Interviewer: The target is the MTTase N-terminal domain of ribosomal protein uS12 methylthiotransferase RimO from Chlamydia pneumoniae.

Its sequence is: NKIHFISLGCSRNLVDSEVMLGILLKAGYESTNEIEDADYLILNTCAFLKSARDEAKDYLDHLIDVKKENAKIIVTGCMTSNHKDELKPWMSHIHYLLGSGDVENILSAIESRES

The starting minibinder is: QVIRIRRDPNPQFVRGEDPEQNLSYRATAERRDDKGRYQLTIGARELGSDEPYPQRRRFNMTLEPGRTYTIRAEVPVSPGESREVTVTLTFRAQ

The two are predicted to dock like this:
């Protein structure tokens, strides 16, 4: 199974994404740099400014448009904690919301059976 | 509105409004190769809406640096309804 991370905003999100990537690679997942090739898409959001939240929404729309039919989207980062209500229109497309900084649970999130 | 597109491997998102049609729109540009091929996606929705864009018109273009393009496209705004959206974009060399 192939994974692709999208890290928005600050360097802290990039560090968290690198930790989660390491966990998944150790568990036997493969990394890809193409959205259309991924089985799991992890969007690590920033919520500091409205423009950052808009970027996350734009990215969600883009992922939904171009991903493989059965690919699953995991959203994490600040929007899941502070602005979760703004994600409500996209919830039918999101496999799992992982809490901000909850990097140790990325494997459980990917393997969750509930959407 | 004028959309400025750079040579950037990441998707680029630009928003605009058409108040006369009561629409807001978003254009997405994603680079497909090093030869100027881009996938463009245009979505439109009612002005002021926070809902996801209902359906999006997607097409490919070859963009030359320094040129400005005017695109007229029929874009779905609801099931069974499309509206013409005009988008002006400028491809920047840098």
């Amino acid at each position: 199974n192939k994974i692709h991370f999208i890290s928005l905003g600050c360097s802290r999100n990039l560090v968290d994404s690198e930790v989660m990537l390491g966990i998944l690679l150790k568990a036997g997942y493969e990394s890809t740099n193409e959205i259309e090739d991924a089985d799991y898409l992890i969007l690590n959001t920033c919520a500091f400014l409205k423009s950052a939240r808009d970027e996350a929404k734009d990215y969600l729309d883009h992922l939904i448009d171009v991903k493989k039919e059965n690919a699953k989207i995991i959203v994490t980062g600040c929007m899941t904690s502070n602005h979760k209500d703004e994600l409500k229109p996209w919830m039918s497309h999101i496999h799992y919301l992982l809490g901000s900084g909850d990097v140790e649970n990325i494997l459980s999130a990917i393997e969750s059976r509930e959407s | 509105q004028v959309i400025r597109i750079r040579r950037d491997p990441n998707p680029q998102f630009v928003r605009g409004e058409d108040p006369e049609q009561n629409l807001s729109y978003r254009a997405t540009a994603e680079r497909r190769d090093d030869k100027g091929r881009y996938q463009l996606t245009i979505g439109a929705r009612e002005l002021g809406s926070d809902e996801p864009y209902p359906q999006r018109r997607r097409f490919n273009m070859t963009l030359e640096p320094g040129r400005t393009y005017t695109i007229r496209a029929e874009v779905p705004v609801s099931p069974g309804e499309s509206r013409e959206v005009t988008v002006t974009l400028t491809f920047r060399a840098q």

All structures and outcomes here come from computational predictions, not measurements. What does R26→F do in the binder's second strand?

Designer: It is computed to be unfavorable. A flexible, positive side chain becomes an aromatic ring, but neither the start nor the variant has a reliable placement on the target, so no contact explains the result.

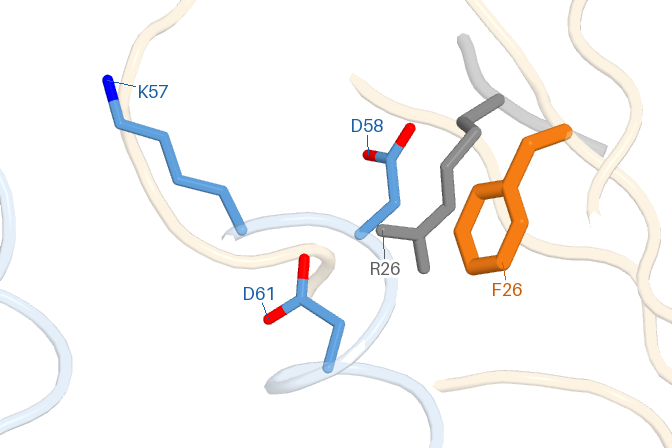
R26→F is shown with the old side chain in gray, the new one in orange, and target K57, D58 and D61 in blue. Throughout, dashed lines are the polar contacts of just the one model drawn; the text counts only contacts that most of the models share.

Interviewer: What about R32→D?

Designer: The variant is predicted to bind worse than the start. This reverses a charge in a binder loop, and the binding arrangement stays uncertain.

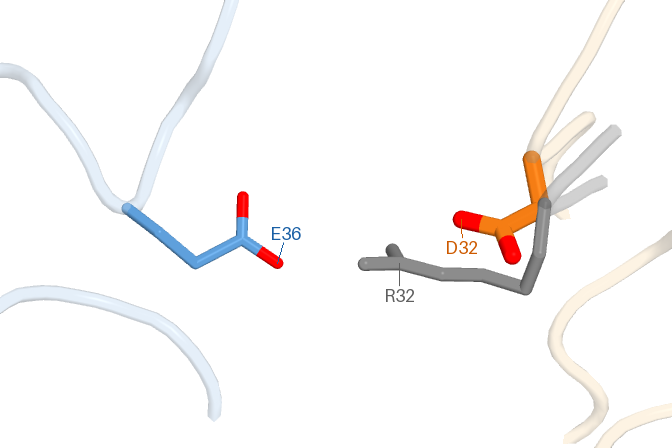
R32→D is shown with target E36.

Interviewer: How do F13→M and R32→P fare together?

Designer: The calculation disfavors them. The first strand loses an aromatic ring, and the loop trades a positive charge for rigid proline. With two substitutions and no dependable pose, neither can be singled out.

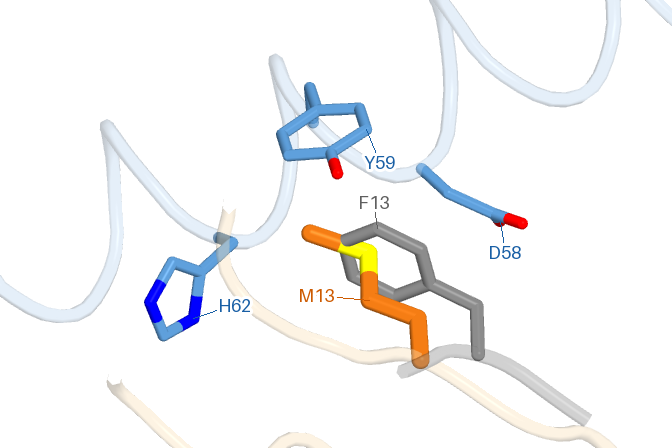
F13→M appears with target D58, Y59 and H62.

Interviewer: And F13→I alone?

Designer: That is expected to give a weaker binder. Isoleucine is still hydrophobic, so the ring's size or flatness may matter, though there are no trustworthy contacts to check. The start remains the incumbent, the best design so far.

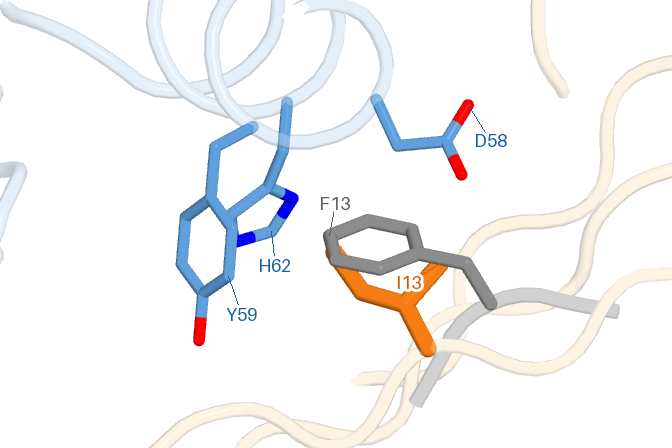
F13→I appears with target D58, Y59 and H62.

Interviewer: What happens with P52→N and R58→N?

Designer: The pair is computed to be unfavorable. Small, neutral asparagines replace a loop proline and an arginine in the fourth strand. The complex is still too uncertain to reveal why.

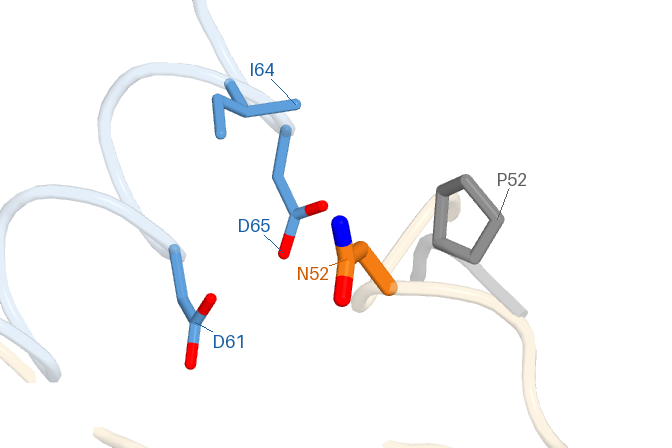
P52→N is shown with target D61, I64 and D65, with the old binder laid onto the new pose.

Interviewer: What does D50→E do?

Designer: This variant is predicted to bind far better and becomes the incumbent. The binder now takes a well-defined position, with E50 in a loop forming salt bridges to target K50 and K57. Glutamate has aspartate's charge but one more methylene, so the extra reach plausibly helps it meet the lysines, despite the negative target D54 nearby.

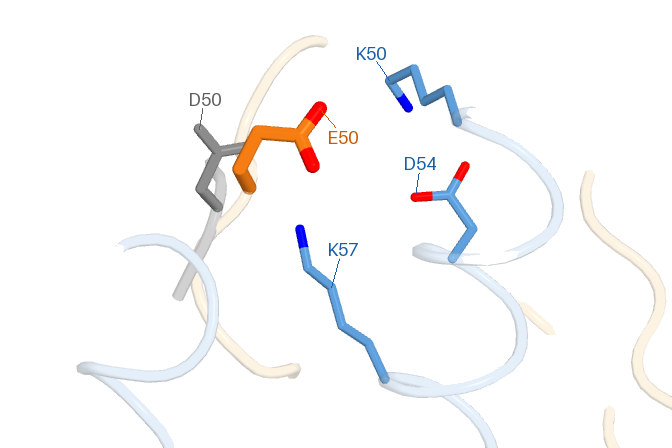
D50→E is shown with target K50, D54 and K57.

Interviewer: With E50 carried forward, how does R32→K compare?

Designer: Predicted binding is essentially unchanged. Either side chain forms a salt bridge with target E36, suggesting that positive charge matters more here than arginine's particular shape. That also fits the earlier result for aspartate. The incumbent keeps R32.

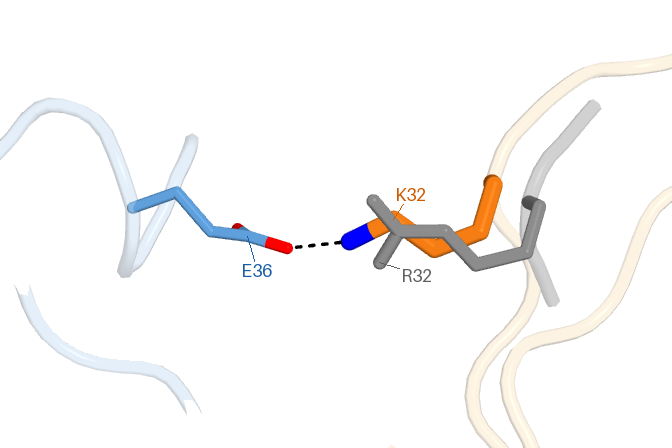
R32→K appears with target E36.

Interviewer: What about V2→P with E30→R?

Designer: The calculation favors the pair, and both are carried forward. In the binder's second strand, E30 hydrogen-bonds to target H62 but lies near the like charge of target E36. R30 gives up that hydrogen bond, still rests against the histidine, and turns the likely repulsion into a salt bridge.

Binder position 2 has no lasting contact before or after, yet nearby I3 gains contact with target L21, and I5 with target F5 and L14. Meanwhile, binder R56 loses its salt bridge to target D61 and its packing against D65. The charge reversal is an appealing explanation, but either substitution could contribute.

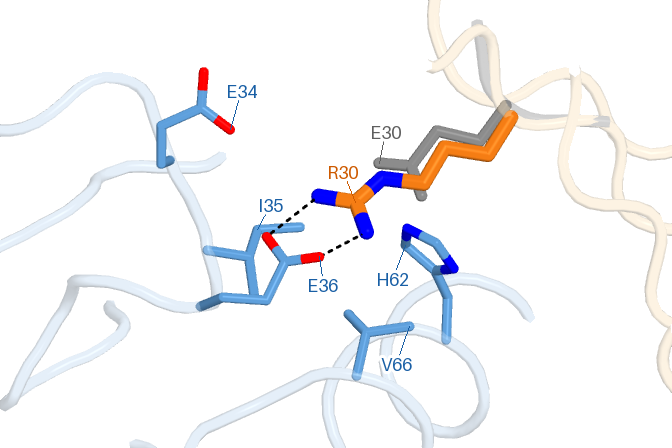
E30→R is shown with target residues including E36 and H62.

Interviewer: How do R56→K and R58→N fare in the fourth strand?

Designer: The variant is expected to be a much weaker binder. K56 keeps the salt bridge to target D65, but its packing shifts from target D61 to D65. N58 loses the hydrogen bond that arginine makes to the backbone of target D65, and binder I3 leaves target L21. The arginines' reach and broad charged tips may suit this acidic patch, although the two effects cannot be separated.

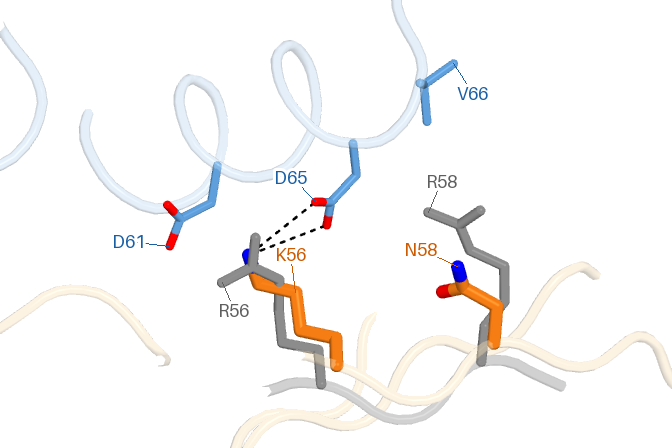
R56→K and R58→N appear with target D61, D65 and V66.

Interviewer: And F91→I?

Designer: It is computed to be favorable and joins the incumbent. This loop residue near the binder's C-terminus has no persistent contact with the target in either form, so contacts do not explain the gain. The smaller side chain might sit better within the binder itself.

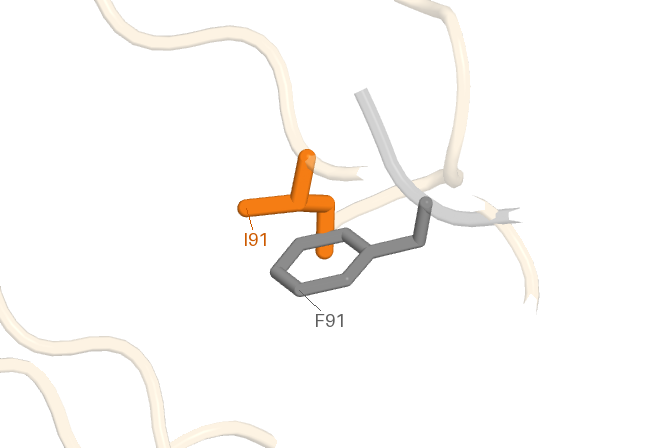
F91→I is shown with no target residue close enough to draw.

Interviewer: What do R30→E and P54→V do together?

Designer: They are disfavored by the calculation. Returning to glutamate replaces the salt bridge to target E36 with neighboring like charges and removes the packing against target H62. Binder position 54, in a loop, makes no steady contact either way. Elsewhere, binder R58 gains a salt bridge to target D65, but I3 loses target L21, and R4 and I5 lose their polar links to target E18. Repulsion is a plausible contributor, though this pair does not isolate it.

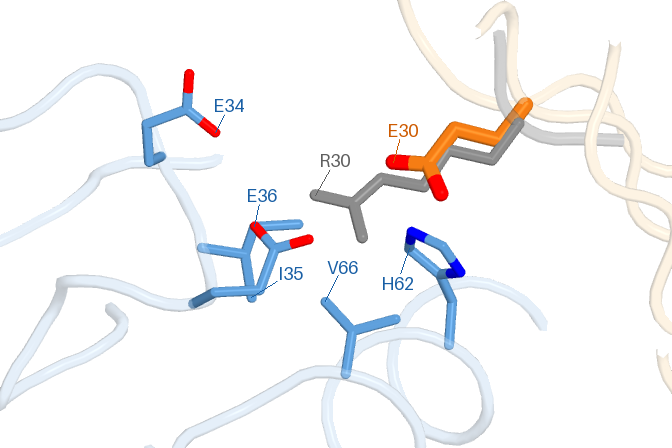
R30→E is shown with target residues including E36 and H62.

Interviewer: How does P11→T compare?

Designer: That variant is predicted to bind far worse. The loop proline lies against target Y59 and H62, whereas threonine touches only H62. The binder's N-terminal segment also rearranges: P2 and R4 gain backbone hydrogen bonds to target N33, and I3 meets target S31, while R4 and I5 lose their polar links to target E18. Binder R32 loses its bridge to target E36 too. Proline probably provides both a surface for the aromatic rings and stiffness for the loop.

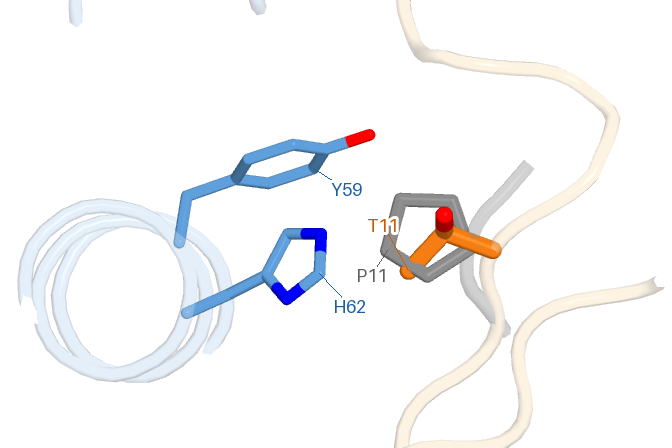
P11→T appears with target Y59 and H62.

Interviewer: What about E50→P?

Designer: It is computed to be strongly unfavorable. The incumbent's E50 pairs with target K50, while proline has no charge and finds no stable partner. Binder I5, R32 and R56 also lose interactions with target E18, E36 and D61, respectively. Together with the aspartate comparison, this suggests that the position needs both negative charge and reach, though proline may also distort the loop.

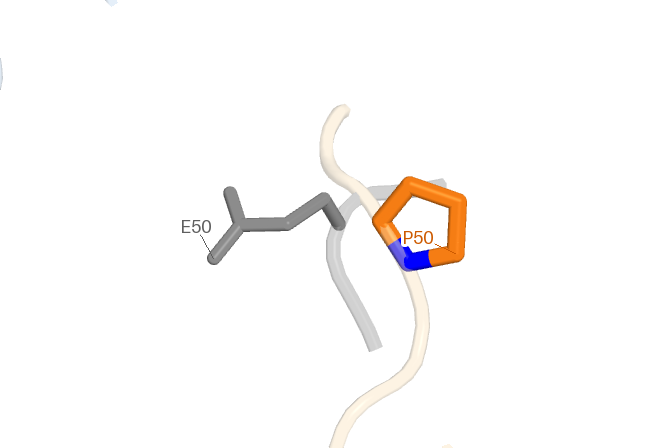
E50→P is shown with the old binder laid onto the new pose and no target residue near enough to draw.

Interviewer: What does P54→V do on its own?

Designer: A weaker binder is expected. Neither residue steadily touches the target, so the effect is probably indirect, perhaps through loop shape. Binder R6 gains contact with target L14, and R58 a salt bridge to target D65. However, the salt bridges from binder R4 to target E18 and from R32 to target E36 disappear, as does the backbone hydrogen bond from I5 to target E18. Because this substitution is disfavored alone, the earlier paired result cannot be assigned to R30→E.

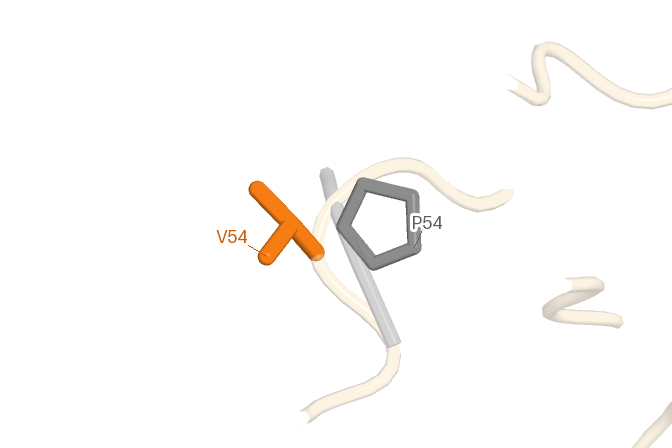
P54→V is shown with no target residue close enough to draw.

Interviewer: How does R26→T fare?

Designer: The calculation strongly disfavors it. In the incumbent, R26 lies along target D58 and D61 and forms salt bridges with both. With threonine, the binder no longer has a reliable placement. A long, positive side chain appears necessary for these two acids, which sit about a helical turn apart. That would also fit the phenylalanine result.

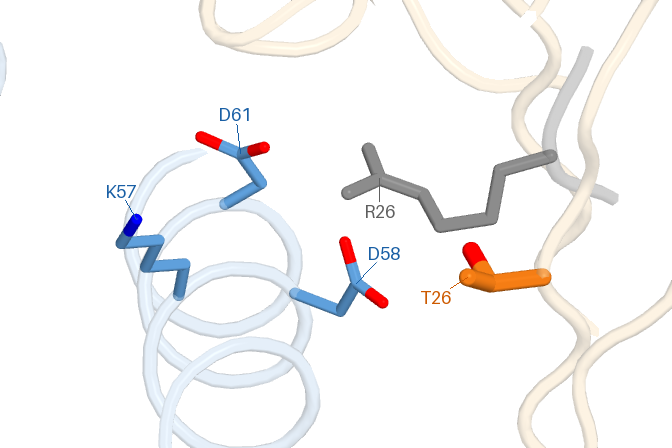
R26→T appears with target K57, D58 and D61.

Interviewer: And F13→N?

Designer: The variant is predicted to bind much worse. The binder's F13 ring nestles against target D58, Y59 and H62, and with small, polar asparagine the whole pose becomes uncertain. A broad aromatic face seems to suit this spot, consistent with the isoleucine result and, less directly, the pair containing methionine.

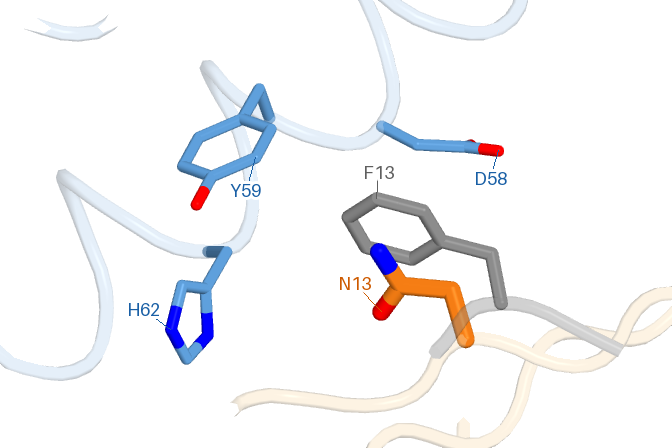
F13→N appears with target D58, Y59 and H62.

Interviewer: Which design ranks highest overall?

Designer: It is the incumbent carrying V2→P, E30→R, D50→E and F91→I. It has a confidently modelled interface and is expected to be a far stronger binder than the start.

Its sequence is: QPIRIRRDPNPQFVRGEDPEQNLSYRATARRRDDKGRYQLTIGARELGSEEPYPQRRRFNMTLEPGRTYTIRAEVPVSPGESREVTVTLTIRAQ

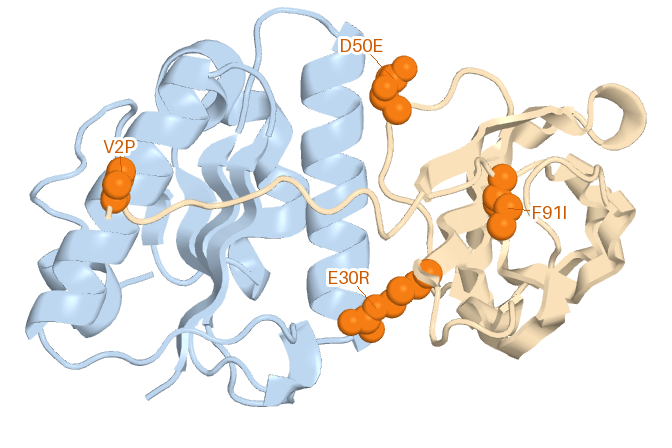
The whole final complex shows the target in pale blue and the binder in pale orange, with side chains that differ from the start as orange spheres.

Interviewer: What does this target want from a binder?

Designer: The predictions favor rings against target Y59 and H62, supplied by the binder's P11 and aromatic F13. Around them, they favor long, positive side chains facing the target's acids: R26 at D58 and D61, R30 and either arginine or lysine at position 32 near E36, and R56 and R58 around D61 and D65. Support for R30, R56 and R58 comes from paired substitutions. Opposite target K50, the charge preference reverses, and glutamate is favored at binder position 50.

The modelled interface also places the binder's hydrophobic I3 and I5 on the target patch around L21, and its P52 against target P89 and W90. Binder R4, R7 and R15 pair with target E18, E55 and D58, respectively. No variant tests these positions individually.

Away from direct contact, the predictions favor proline at binder position 54 and isoleucine at 91. They argue against replacing the rings at 11 and 13, removing the positive charge at 26 or reversing it at 32, and shortening or removing the acid at 50.